Reshaping a nanobody against a Rhizopus oryzae protein

The starting design is a nanobody of 113 residues, modelled against an NAD(P)-binding domain-containing protein from Rhizopus oryzae. It lies across a target helix and reaches the loops on either side. Every structure here is a prediction, and the effect of each substitution is inferred from a computed assessment of the interface, with nothing measured.

Target sequence: MTNNERVFIVGGTGNVGSRVVRNLIAKNIPVTLYARSPEKVNALFSGNELVKTLQGDYDDLSPLKEGLKGHKRLFLLINDHTKFSQLKEIIATYAYEAGVKQIVDISSIGVSFPWRSNMNGNMHRLAEEAILNIPNRGYVVALRPVQQILMYLKDGSLLMISVMWLLLF

Starting nanobody: DVQLQASGGGSVQAGGSLRLSCVASQNIANFDLLGWYRQVPGSQRERVALIIGRRISYAGSVEGRFTISRDNAKNSIYLQMNNLKPEDSAVYYCRAYKKKFYWGQGTQVTVSS

Predicted complex (target, then binder):
């Protein structure tokens, strides 16, 4: 039995993120998008009523911290390669504090969109480790763009599963 | 911009204690991240202790020996380091996040056997 609980999404207006949102709403799964521009969200998704915008940015995380309450799942995509491990750690920590049980983390987004940045592998590992080290964390699932999906259990072990399976959680 | 001024480093024998301080130029009550990192020459800066929201986390190598704390009235964060070991020798940096990340100047800790 599928629970249609609302999914919280960071990074839902970018190339990959918008495809994730479209797949979720096609499955009748409501989403909350944390985004700077409600107008951009409305344009991207044709004002779909399953898509709710929570306006905000990375300069003030107070709206995100409050808005995470009531969500069980977070989709987390941050493209800033220079500091995203620490920013992901902050957001993931707030999410677990708010009651989020599972985080889907996009760890290697740049490879198929000239993903060949020389820092890519190191930065993805640092970000995954930052989330894994959060005390009393819930589940985290790391997605990698080349159809390899890493799932981190609470004990830190790894699993590989398909993208479609992860989007159902 | 936020200025972070770290102090309290020095030389100490193994088993000793030091307390590091970091004073911010602004009110720290609403910062999303406050913490300490350390760096040994030739390595990346590594997390030592962080306060994020209500949660405190420590690197495994220092848990039980180090305690991070804050005093919002003094715009300060502290690192109490007990039972110091030679492998704790490093330059220690405070770090903060409010809108962007800030680093303090380093303070050297040297632990001799």
């Amino acid at each position: 039995m599928t629970n249609n609980e609302r999914v919280f999404i960071v990074g839902g207006t970018g190339n990959v993120g918008s495809r994730v949102v479209r797949n979720l709403i096609a499955k009748n799964i409501p989403v909350t998008l944390y985004a700077r521009s409600p107008e951009k969200v409305n344009a991207l998704f044709s004002g779909n009523e399953l898509v709710k915008t929570l306006q905000g940015d990375y300069d003030d995380l107070s709206p995100l911290k409050e808005g995470l309450k009531g969500h069980k799942r977070l989709f987390l995509l941050i493209n800033d390669h220079t500091k995203f491990s620490q920013l992901k750690e902050i957001i993931a920590t707030y999410a677990y504090e708010a009651g989020v049980k599972q985080i889907v983390d996009i760890s290697s987004i740049g490879v198929s969109f000239p993903w060949r940045s020389n820092m890519n592998g190191n930065m993805h590992r640092l970000a995954e480790e930052a989330i894994l080290n959060i005390p009393n964390r819930g589940y985290v699932v790391a997605l990698r763009p080349v159809q390899q999906i890493l799932m981190y259990l609470k004990d830190g072990s790894l699993l590989m599963i398909s993208v479609m399976w992860l989007l159902l959680f | 911009d936020v200025q972070l001024q770290a102090s309290g480093g020095g030389s100490v024998q193994a088993g000793g204690s030091l307390r590091l301080s970091c004073v911010a130029s602004q009110n720290i009550a609403n910062f999303d991240l406050l913490g300490w990192y350390r760096q040994v020459p030739g390595s990346q800066r590594e997390r030592v202790a962080l306060i994020i929201g209500r949660r405190i986390s420590y690197a495994g190598s220092v848990e039980g020996r180090f305690t991070i704390s804050r005093d919002n009235a003094k715009n300060s964060i502290y690192l109490q380091m007990n039972n110091l070991k030679p492998e704790d020798s490093a330059v220690y940096y405070c770090r903060a996040y409010k809108k962007k990340f800030y680093w303090g100047q380093g303070t050297q800790v040297t632990v001799s056997s």

Residues are numbered sequentially along each chain, without an antibody numbering scheme. The target's Ile90 is the hub, surrounded by the nanobody's Asp32 and Leu33 from CDR1, Ile52 from CDR2, and Tyr97 and Phe101 from CDR3. In the framework, Arg47 forms a salt bridge with target Glu89. CDR2 extends toward target Glu97 and Pro135, while CDR3 meets target Gln86 and the loop carrying Tyr58 and Asp59. Each round is compared with the reference, the best design so far.

Round 1 tries I52L + S57K + K98S, which ranks lower than the starting design. In CDR2, Ile52 had rested against target Glu89, Ile90 and Thr93, and Ser57 against Pro135, while Lys98 in CDR3 had no steady partner. The variant has no reliable placement on the target, so its contacts cannot be read and no single substitution can be blamed.

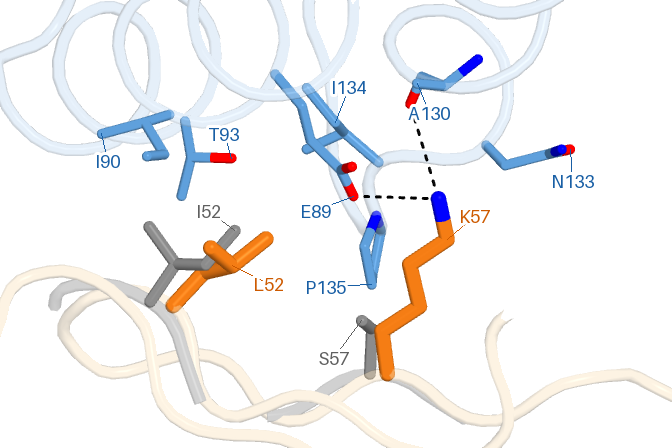
I52L and S57K near target Glu89, Ile90, Thr93 and Pro135, with old side chains in gray, new ones in orange and target residues in blue. In every panel, a dashed line is a polar contact in that particular model; some don't hold up in repeat predictions, and the text doesn't count them.

With R95H, round 2 ranks higher and becomes the reference. Arg95 in CDR3 had lain against target Gln86. The histidine only grazes that residue, but the nanobody's Phe101 gains contact with target Leu87. A shorter, mostly uncharged side chain may let the neighbouring phenylalanine settle closer to the helix.

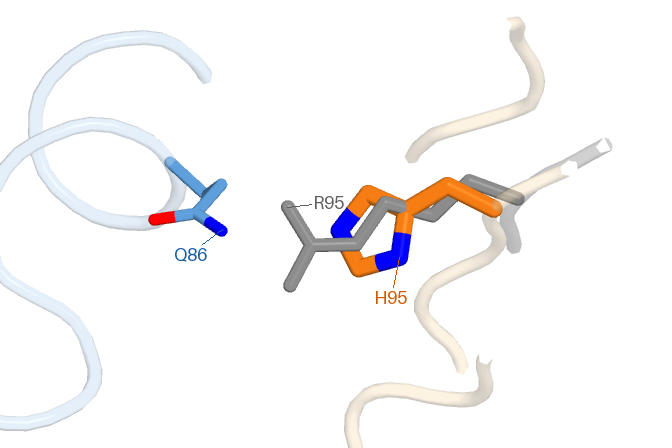
R95H beside target Gln86.

Round 3, D32G + R55L + Y97W, ranks far lower, and the prediction no longer settles on a pose. All three original residues made hydrogen bonds: Asp32 to target Tyr94, Arg55 in CDR2 to the backbone of Pro135, and Tyr97 to the backbone of Tyr58. Disturbing all three CDRs at once may be too much, though the individual costs cannot be separated.

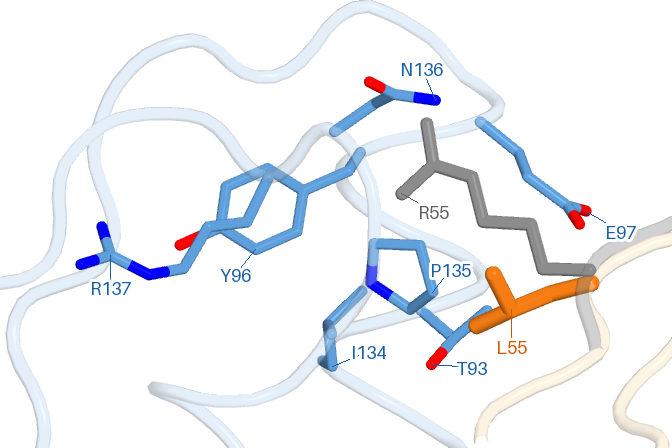
R55L, with the variant laid onto the earlier pose, near target Thr93, Glu97 and Pro135.

In round 4, L34M + R55A + Y97K ranks far higher, and all three substitutions are carried forward. Position 34 in CDR1 has no steady target contact as either leucine or methionine. Ala55 gives up the arginine's hydrogen bond and its contacts with target Thr93 and Glu97, and simply rests against Pro135. Lys97 keeps the tyrosine's contact with Ile90 and its hydrogen bond to the backbone of Tyr58, and adds one to the backbone of Asp59.

Elsewhere, the nanobody's Lys100 forms a salt bridge with target Asp59 and Arg54 leans against target Glu97, while Asp32 loses touch with Leu61. Lysine plausibly suits position 97 because its hydrocarbon stem can cover Ile90 while its amino group reaches the acidic loop. The gain, however, belongs to the three substitutions together.

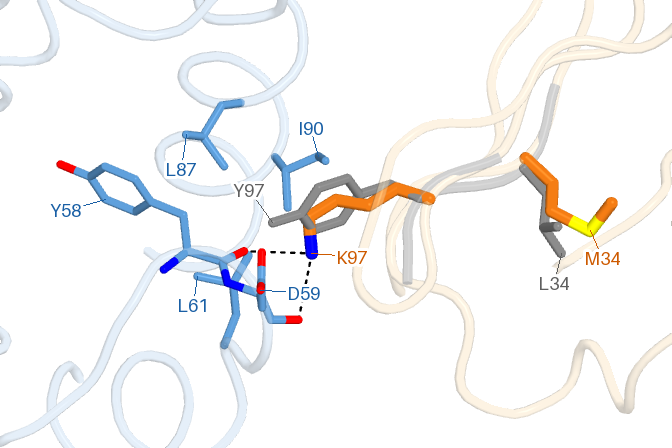
Y97K and L34M, with target Tyr58, Asp59, Leu61, Leu87 and Ile90.

A55L, in round 5, ranks far lower. Where alanine sat against target Pro135, leucine leaves the complex without a dependable pose. The long, flexible arginine was accommodated here, so the trouble may be branched, nonpolar bulk close to the backbone.

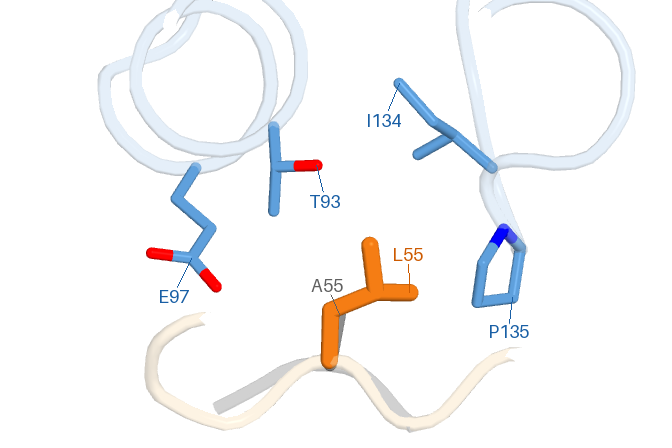
A55L, with the variant laid onto the earlier pose, among target Thr93, Glu97, Ile134 and Pro135.

Round 6 makes the conservative change L33I and also ranks far lower. Isoleucine touches target Ile90 as leucine did, but the nanobody's Arg54 and Lys100 no longer lie snugly against Glu97 and Asp59, respectively. Moving the side-chain branch next to the backbone may shift CDR1 and, with it, the seating of the whole nanobody.

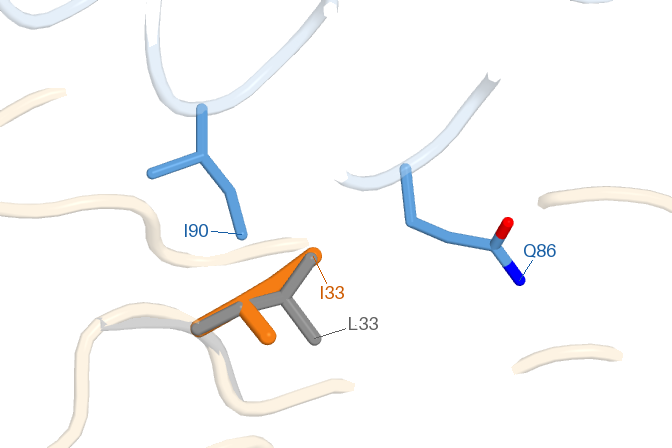
L33I near target Gln86 and Ile90.

The opposite exchange, I52L, ranks lower in round 7. Leucine meets the same target residues as isoleucine, Glu89, Ile90 and Thr93, so the contacts do not explain the drop. The isoleucine stays.

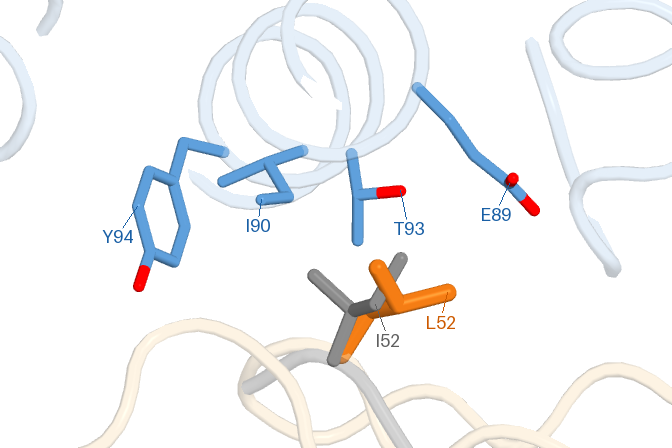
I52L against target Glu89, Ile90, Thr93 and Tyr94.

Round 8 tests A55S, which ranks about level with the reference. Serine trades the alanine's contact with target Pro135 for a hydrogen bond to Glu97. Either small side chain appears to fit, and the alanine is retained.

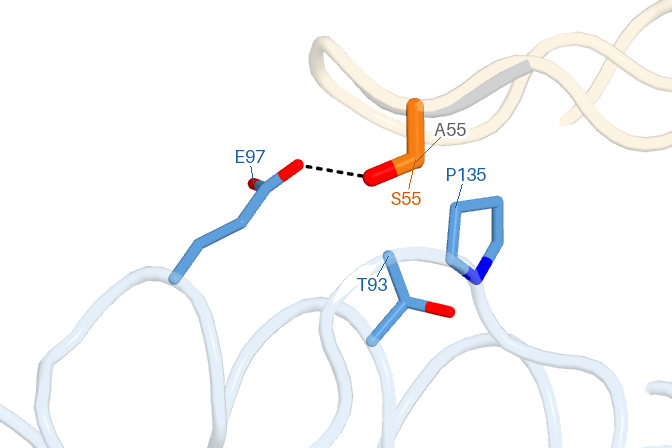
A55S near target Thr93, Glu97 and Pro135.

K98G ranks lower in round 9. This CDR3 position only brushes target Asp59, before and after. The changes lie elsewhere: Lys100 loses its contact and salt bridge with Asp59, and Arg54 eases away from target Glu97, although Asp32 regains Leu61. Glycine may loosen the loop that presents Lys100, and it also removes a positive charge near an acidic patch.

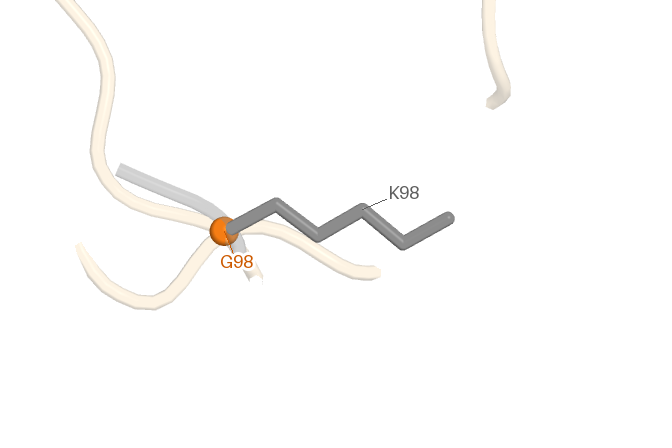
K98G, with no target residue close enough to be drawn.

In round 10, D32N ranks far lower. Asparagine keeps the hydrogen bond to target Tyr94 and the contact with Ile90, but no longer lies closely against the tyrosine. The Lys100 salt bridge and the close fit of Arg54 against target Glu97 disappear too. A charged carboxylate may accept the tyrosine's hydroxyl better than a neutral amide does, helping to hold the surrounding interface in position.

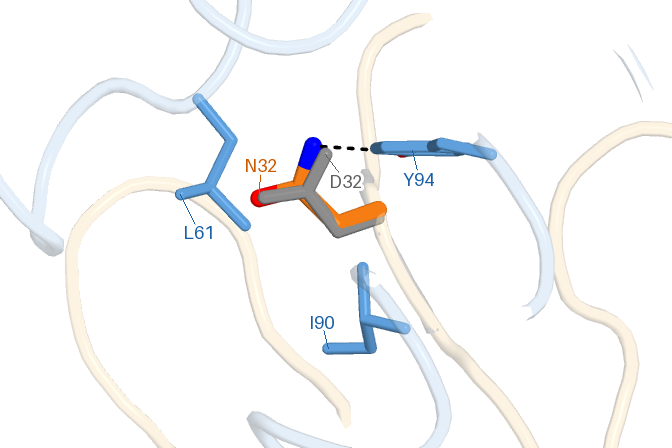
D32N beside target Leu61, Ile90 and Tyr94.

Round 11 introduces L50Q, which ranks higher and becomes the reference. Leu50 in CDR2 had only skimmed target Glu89, whereas glutamine forms a hydrogen bond with it. The likely benefit is that a carboxylate now faces a hydrogen-bond donor instead of a nonpolar side chain.

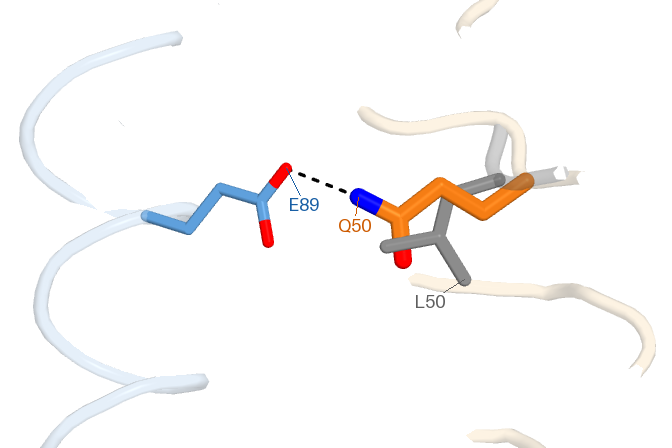
L50Q beside target Glu89.

F101G, in round 12, ranks far lower. The phenylalanine had spanned target Lys83, Gln86, Leu87 and Ile90, and with glycine no convincing pose emerges. Removing the ring probably takes away a central hydrophobic anchor and makes CDR3 more flexible as well.

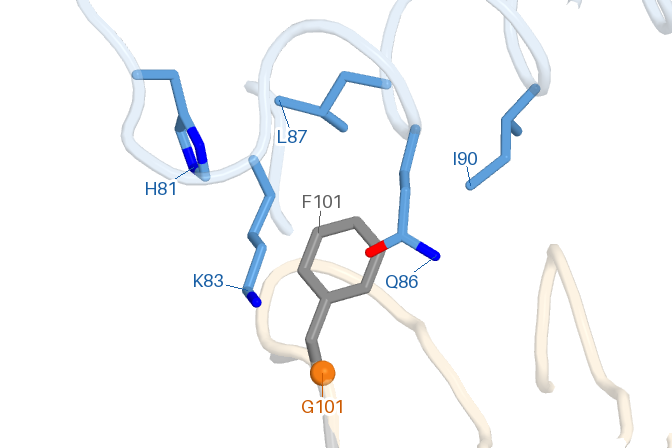
F101G, with the variant laid onto the earlier pose, facing target Lys83, Gln86, Leu87 and Ile90.

Round 13 combines I52P + A55F + K100T and ranks far lower, with the nanobody's placement left uncertain. Proline replaces the isoleucine that covered the target helix, phenylalanine brings bulk to the site beside target Pro135, and threonine cannot form the salt bridge with Asp59. Any of these could contribute.

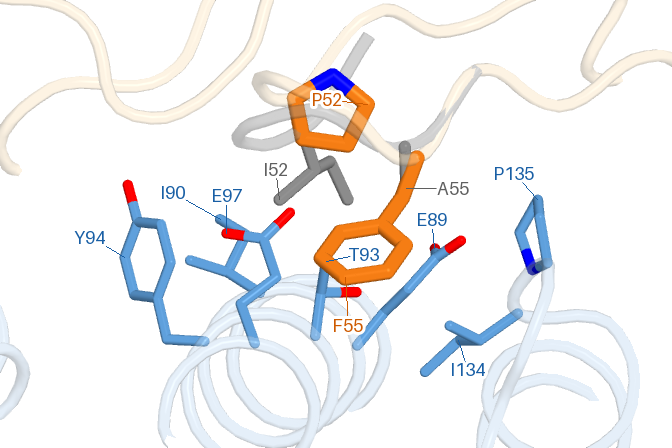
A55F and I52P, with the variant laid onto the earlier pose, near target Glu89, Ile90, Thr93, Glu97 and Pro135.

In round 14, A55R + S57E + H95R ranks lower. Arg55 touches target Thr93 and Ile134 as well as Pro135, while Glu57 loses the serine's contact with Pro135. In the current reference His95 hydrogen-bonds to target Gln86, and arginine does so too, but it brings a positive charge close to target Lys83. Lys100 also loses its hold on Asp59, and Phe101 parts from Leu87. Charge repulsion is one possible cause among these changes.

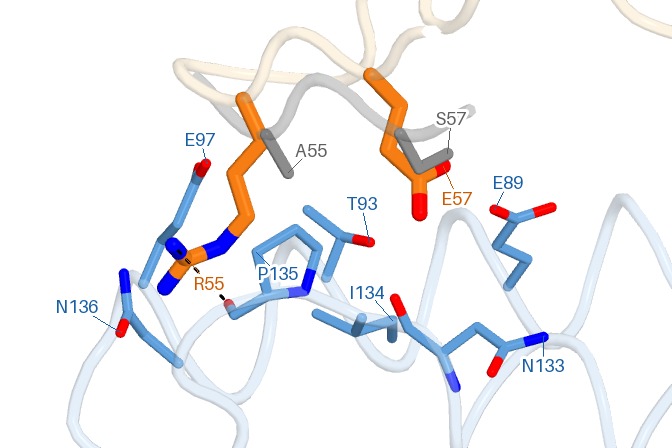
A55R and S57E near target Glu89, Thr93, Glu97, Ile134 and Pro135.

Round 15 tests H95R alone, and it ranks far lower. The histidine's hydrogen bond to target Gln86 gives way to a complex with no trustworthy pose. This agrees with round 2 in favoring histidine, perhaps because it avoids placing a long cation near target Lys83. The contacts do not show why arginine fares less badly alongside the other substitutions of round 14.

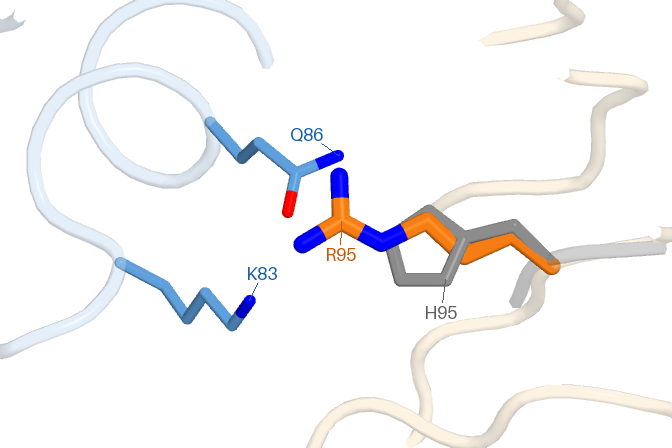
H95R, with the variant laid onto the earlier pose, near target Lys83 and Gln86.

The best design overall is the reference from round 11, carrying L34M + L50Q + R55A + R95H + Y97K. It ranks far higher than the start, and its interface is predicted with confidence. In that model, framework Tyr37 joins His95 in hydrogen bonding to target Gln86.

Final nanobody: DVQLQASGGGSVQAGGSLRLSCVASQNIANFDLMGWYRQVPGSQRERVAQIIGRAISYAGSVEGRFTISRDNAKNSIYLQMNNLKPEDSAVYYCHAKKKKFYWGQGTQVTVSS

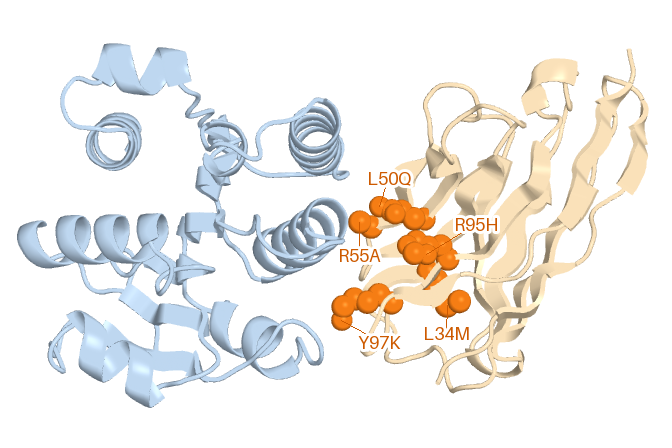
The whole final complex, with the target in pale blue, the nanobody in pale orange and side chains that differ from the start as orange spheres.

For this target, the predictions favor a closely fitted hydrophobic centre around its Ile90: an aromatic ring at nanobody position 101, leucine at 33 and isoleucine at 52. Around that centre they favor matched polar partners, with Asp32 for target Tyr94, His95 for Gln86, and Gln50 and Arg47 for Glu89. The target loop carrying Tyr58 and Asp59 is best met by a lysine-rich CDR3, with Lys97 reaching its backbone and Lys100 supplying the salt bridge. Near target Pro135, alanine or serine suits position 55.

The predictions disfavor leucine at 55, arginine at 95, asparagine at 32 and glycine at 98 or 101. They also caution against exchanging leucine and isoleucine at 33 or 52, where a design can touch the same target residues and still rank lower.